Designing a minibinder against a Streptomyces DUF2283 protein

Our target was a DUF2283 domain-containing protein from Streptomyces.

Target sequence: MSPLRYELVFSDDTGTTEDVVVVERTPLTGSGGHPVYADPTGIIRAEISDRDEVRILATGAHQEVSRQVRARALPDPEPEDPSSAAA

Starting binder: SNYSEKETDALLEIMKEYLGFSDREIRKIRASPALPGILRVVEILFSGLSEEEKMRRAKEVRDGPEEMDADVVSMIVIRYQKYMERLAAQ

In silico complex, binder last:
């Protein structure tokens, strides 16, 4: 099952700065057949493959992504109501 | 839309001063065919609109017909959110 969350890392061409955002899986599937993830604002969207390959999505599809963007899967959250209530 | 040279300079200066873009990055952005879309996102985010309206309008620009540099816009949004968090913490 695809991870619920990823950390996206955008690096500049010098490697001096990194911009990081957490994205969450949406119910949508991208044109490449992989899940679409989005940030809390909904402005940043990415299709992320089962090999953690990232494609930042934009409607005006005239351009290719030119920057290095990497994705790192985050652990799924622990179940909120563990079986401790049954104990 | 169309920005005068002075408006372009002012918006690019916001990117440098508040969003931490370097002079080299600004030169590349100024030469980019995606410049108008980038400037519109910056103008929206630094406007007097509510945060909810800013997000709605930024999505409209992302989804609009203008050529878009999705990586640069993502960096702008990330850095804008950090800037707003710093202001809220003061």
């Amino acid at each position: 099952m695809s991870p619920l969350r990823y950390e996206l890392v955008f690096s500049d061409d010098t490697g001096t700065t990194e911009d990081v955002v957490v994205v969450e899986r949406t119910p949508l599937t991208g044109s490449g057949g992989h899940p679409v993830y989005a940030d809390p604002t909904g402005i940043i969207r990415a299709e992320i493959s089962d090999r953690d390959e990232v494609r930042i999505l934009a409607t005006g599809a005239h351009q290719e992504v030119s920057r290095q963007v990497r994705a790192r899967a985050l652990p799924d959250p622990e179940p909120e109501d563990p079986s401790s209530a049954a104990a | 839309s169309n920005y005068s040279e002075k408006e372009t300079d002012a918006l690019l200066e916001i990117m440098k001063e508040y969003l931490g873009f370097s002079d080299r990055e600004i030169r590349k952005i100024r030469a980019s065919p995606a410049l108008p879309g980038i400037l519109r996102v910056v103008e929206i985010l630094f406007s007097g609109l509510s945060e909810e309206e800013k997000m709605r309008r930024a999505k409209e620009v992302r989804d609009g017909p203008e050529e878009m540099d999705a990586d640069v816009v993502s960096m702008i949004v990330i850095r804008y959110q950090k800037y707003m968090e710093r202001l809220a913490a003061q």

The structures and binding outcomes here were all predictions, with no laboratory measurement behind them.

The first variant changed the binder's Met68 to Thr, at a loop position with no lasting hold on the target. Predicted binding was about the same, so the starting sequence remained the working design. The threonine only grazed target Ala61 and His62, and binder Glu67 came to rest against His62, apparently adding little.

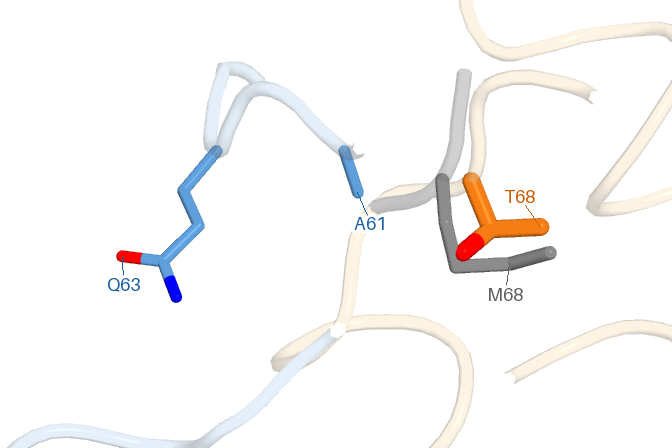
Met68 to Thr near target Ala61 and Gln63, with the old side chain gray, the new one orange and target residues blue. Throughout, dashed lines are the polar contacts of just the one model drawn; only those that persist from model to model count as bonds in the text.

Next door came Asp69 to Ile, at another binder loop residue without a steady target partner. This was expected to be a much weaker binder, and it could not be reliably placed on the target. The contacts did not explain why, though aspartate may have helped shape the loop.

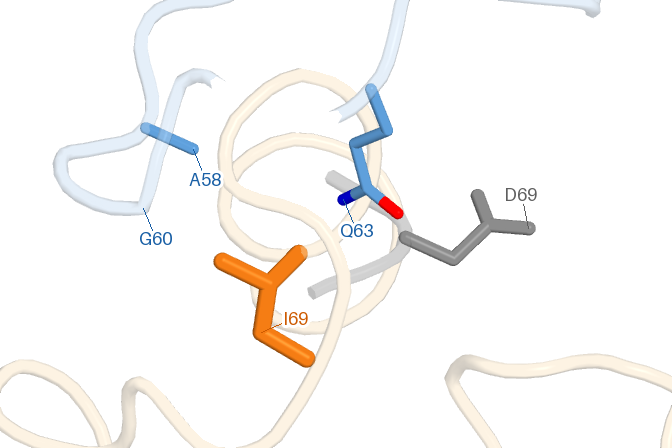
Asp69 to Ile, overlaid on the earlier pose near target Ala58, Gly60 and Gln63.

In the binder's second helix, Arg24 to His replaced a side chain that brushed target Asp13 and Thr14. The calculation was essentially indifferent. Histidine still grazed Asp13, suggesting that this light contact did not require arginine.

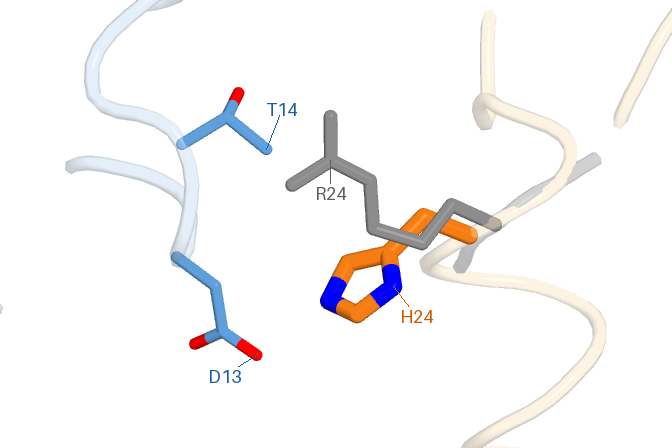
Arg24 to His beside target Asp13 and Thr14.

One turn along, Lys28 to Arg altered a residue that formed a salt bridge with Asp13 in a target loop. Predicted binding hardly changed, and lysine stayed. Arginine made no persistent contact, so perhaps a nearby positive charge served as well as the bridge itself.

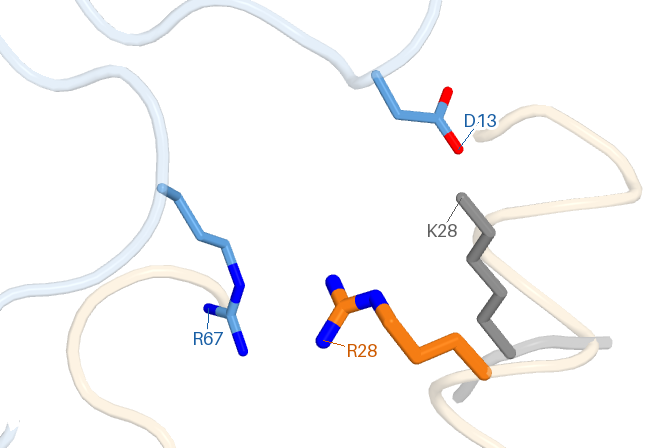
Lys28 to Arg near target Asp13 and Arg67.

In the binder's fourth helix, Asp63 to Leu replaced the salt-bridge partner of target Arg45. The swap was predicted to diminish binding. No dependable binding arrangement emerged, plausibly because leucine could not offset the charge of Arg45, which also lay close to the binder's own Arg62.

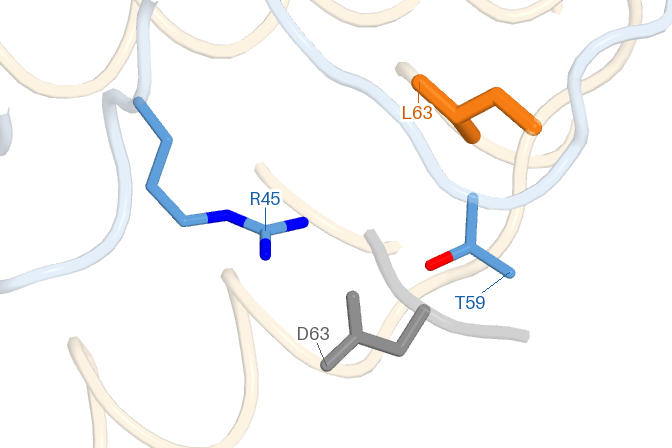
Asp63 to Leu, overlaid on the earlier pose near target Arg45 and Thr59.

Val77 to Phe took us to the binder's fifth helix, where valine nestled against target Ile43 and Ile44. The calculation strongly disfavored this variant. Its position on the target was uncertain, and the aromatic ring was probably too large for that hydrophobic patch.

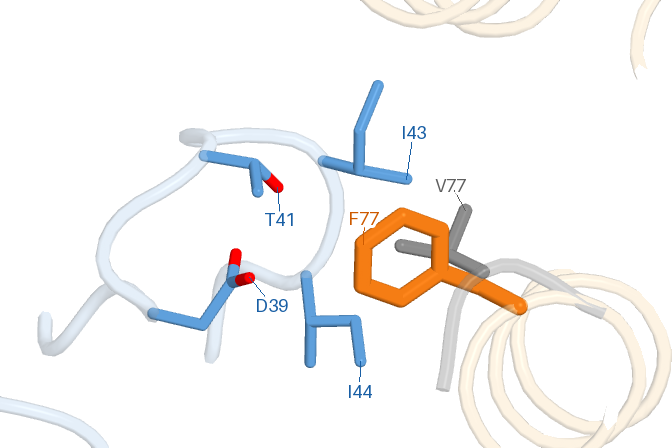
Val77 to Phe among target Asp39, Thr41, Ile43 and Ile44.

On the same helix, Arg79 to Asn changed a residue that lay against Asp19, on a target strand, and formed a salt bridge with it. The result was a far poorer predicted binder, with no trustworthy placement. Short, neutral asparagine presumably lacked both the reach and the charge to engage the aspartate.

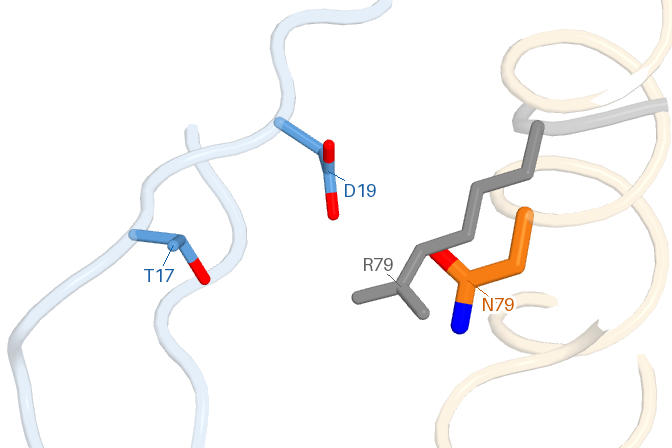
Arg79 to Asn near target Thr17 and Asp19.

Then came Val73 to Met, at a fifth-helix position with no consistent target contact. This variant was predicted to bind worse, and its interface was unresolved. No lost contact accounted for that, but a longer side chain may have crowded its surroundings.

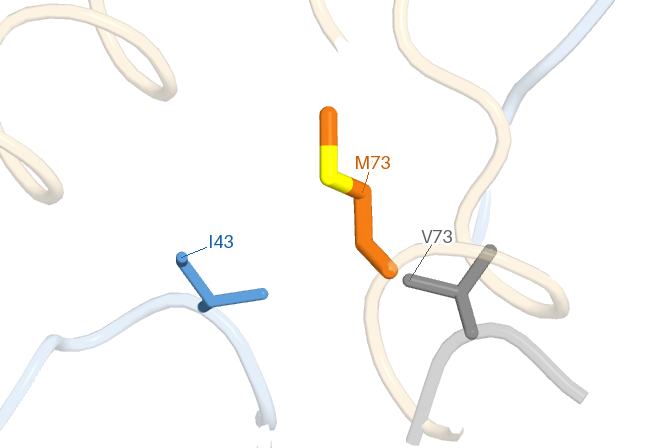
Val73 to Met near target Ile43.

Val77 to Leu revisited the binder residue resting on target Ile43 and Ile44. Leucine was disfavored, though less severely than phenylalanine. Its contacts could not be assigned with confidence, but the pair of results suggested a snug space where the penalty grew with size.

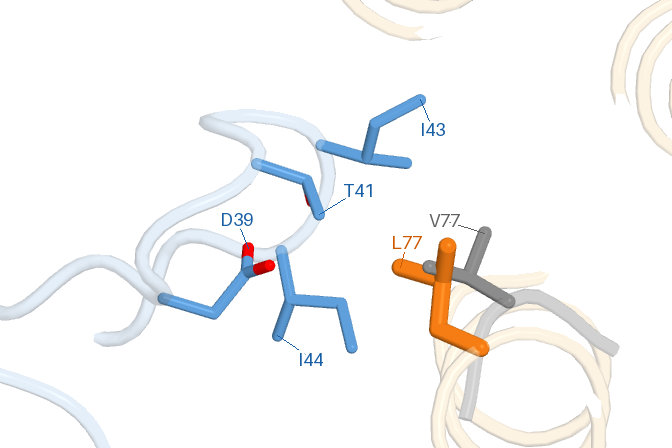
Val77 to Leu among target Asp39, Thr41, Ile43 and Ile44.

Back in the fourth helix, the swap was Lys59 to His. The lysine hydrogen-bonded to the backbone of target Thr41 and lay along Gly42 and Ile43. The variant was expected to be a weaker binder. It had no reliable bound position, and the shorter, stiffer histidine probably could not reach that backbone in the same way.

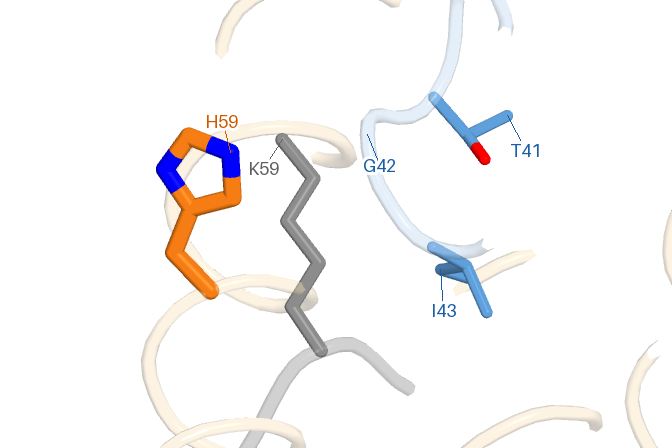
Lys59 to His beside target Thr41, Gly42 and Ile43.

Ile78 to Pro changed a fifth-helix residue surrounded by target Phe10, Asp19, Val20, Val21 and Ile44. It was predicted to diminish binding sharply, and the complex became uncertain. Proline likely both gave up hydrophobic contact and disturbed the helix, since it lacks a backbone amide hydrogen to donate.

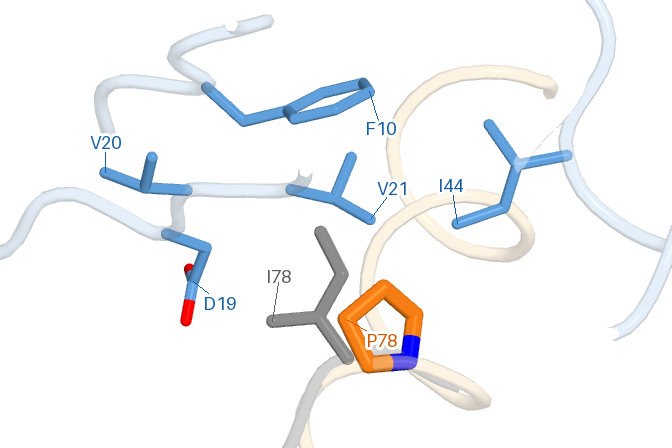
Ile78 to Pro, overlaid on the earlier pose among target Phe10, Asp19, Val20, Val21 and Ile44.

A turn farther on, Gln81 to Leu replaced a residue that leaned on target Thr41. The calculation favored this variant, and it became the working design. Leucine only skimmed Thr41, so the contacts did not explain the gain. Its liking for helices or its nonpolar surface may have helped.

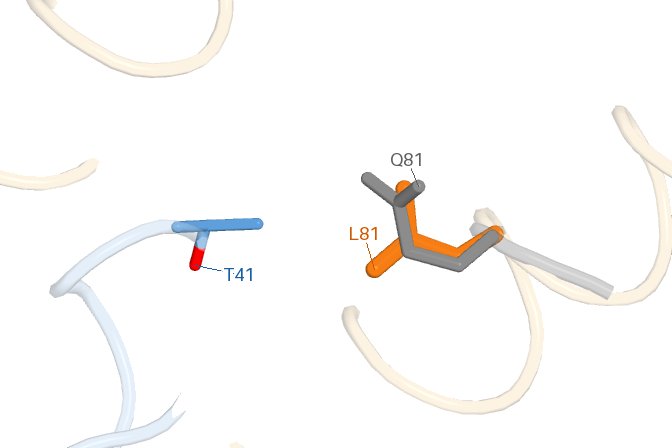
Gln81 to Leu beside target Thr41.

With Leu81 in place, the next swap was Met75 to Arg, where the fifth-helix methionine sat against target Phe10. This was predicted to boost binding and joined the working design. Arginine kept the Phe10 contact, reached target Ser11 and Asp12, hydrogen-bonded to Thr17 and formed a salt bridge with Asp19. Binder Arg62 also gained contact with target Ala58. Arginine seemed to suit this mixed surface, offering a hydrocarbon stem to the ring and a charged tip to its polar and acidic neighbors.

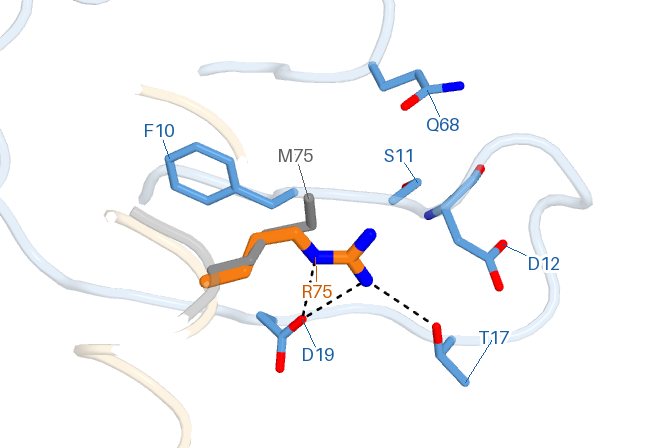
Met75 to Arg among target Phe10, Ser11, Asp12, Thr17 and Asp19.

Lys28 to Ser returned to the binder's salt bridge with target Asp13. Against the updated working design, this was a much poorer predicted binder, without a credible placement. Arginine had earlier lost the bridge at no evident cost, so the likelier need was a long, positive side chain near this acidic loop.

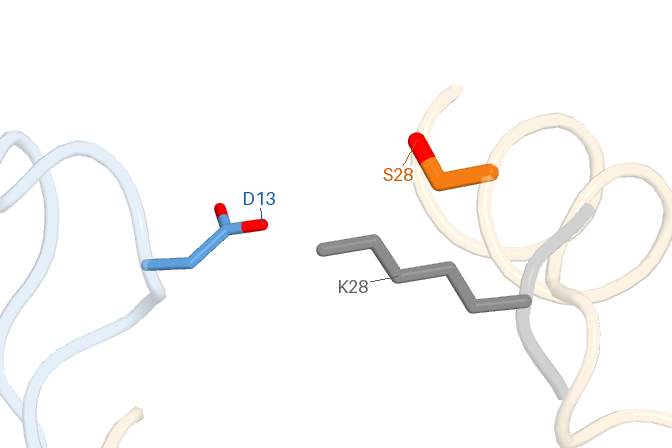
Lys28 to Ser, overlaid on the earlier pose near target Asp13.

Val73 to Phe followed, at a binder valine that now lightly touched target Ile43. The variant was predicted to bind far worse, and its contacts were uncertain. Taken with methionine, this suggested little spare room at the position, however slight its contact with the target.

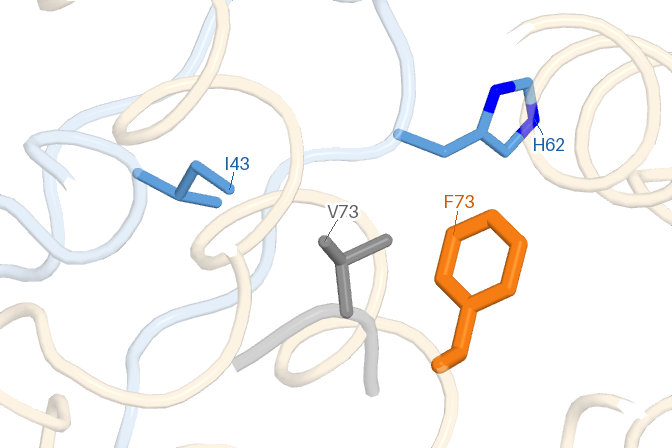
Val73 to Phe, overlaid on the earlier pose near target Ile43 and His62.

Arg75 to Lys exchanged the binder residue spanning target Phe10, Ser11, Asp12, Thr17 and Asp19. The swap was heavily disfavored, leaving no well-defined complex. Positive charge alone seemed insufficient, perhaps because lysine's amine could not reproduce the reach and hydrogen bonding of arginine's broad, flat guanidinium group.

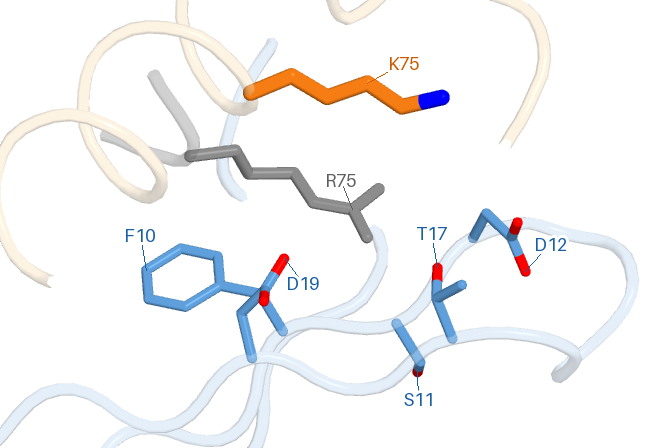
Arg75 to Lys among target Phe10, Ser11, Asp12, Thr17 and Asp19.

In the binder's fourth helix, Ala58 to Ile changed a residue in glancing contact with target Ile43. This was expected to be a much weaker binder. No reliable interface was available to inspect, but the bulkier, branched side chain may have held the helix away from the target loop.

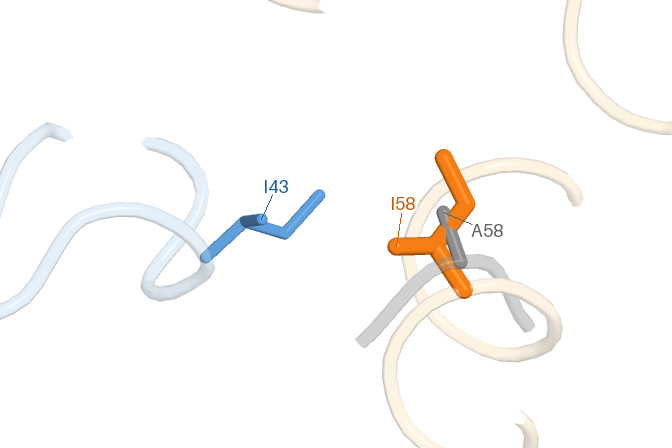
Binder Ala58 to Ile, overlaid on the earlier pose near target Ile43.

Early in the fifth helix, Asp71 to Val replaced a residue that just reached target Phe10, Gln68 and Val69. The variant was predicted to bind better and became the working design. Valine settled against target Phe10, Ile56 and Val69, a nonpolar strand surface that probably suited it better than a water-loving carboxylate.

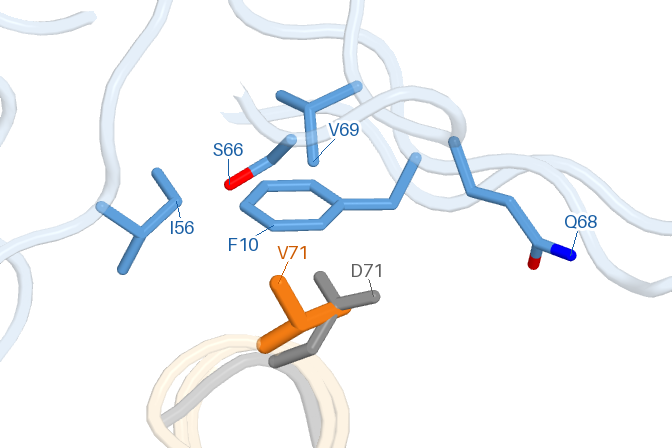
Asp71 to Val among target Phe10, Ile56, Gln68 and Val69.

That was the best design overall. It carried Gln81 to Leu, Met75 to Arg and Asp71 to Val, had a confidently modelled interface, and was predicted to bind far better than the start.

Final binder: SNYSEKETDALLEIMKEYLGFSDREIRKIRASPALPGILRVVEILFSGLSEEEKMRRAKEVRDGPEEMDAVVVSRIVIRYLKYMERLAAQ

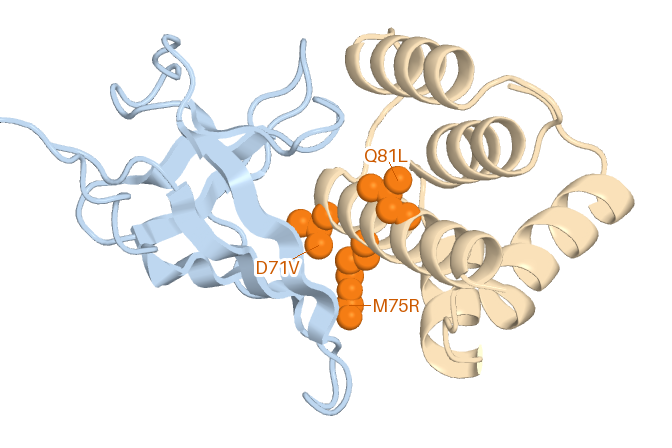
The final complex, with the target pale blue, the binder pale orange and the changed side chains as orange spheres.

So what did this target want from a binder? The predictions favored a fifth helix with a closely fitted hydrophobic face: Val71 against target Phe10, Ile56 and Val69, Val77 against Ile43 and Ile44, and Ile78 among Phe10, Val20, Val21 and Ile44. They also preferred leucine to glutamine at binder position 81, for less clear reasons.

Around that face, they favored complementary polar groups. Binder Arg75 and Arg79 met target Asp19, binder Asp63 met target Arg45, and binder Lys59 reached the backbone of target Thr41. Binder position 28 appeared to need a long, positive side chain near target Asp13.

They disfavored extra bulk at binder positions 58, 73 and 77, proline at 78, lysine for arginine at 75, and isoleucine for the loop's Asp69. Added hydrophobicity seemed most useful where the target offered both a nonpolar surface and room to receive it.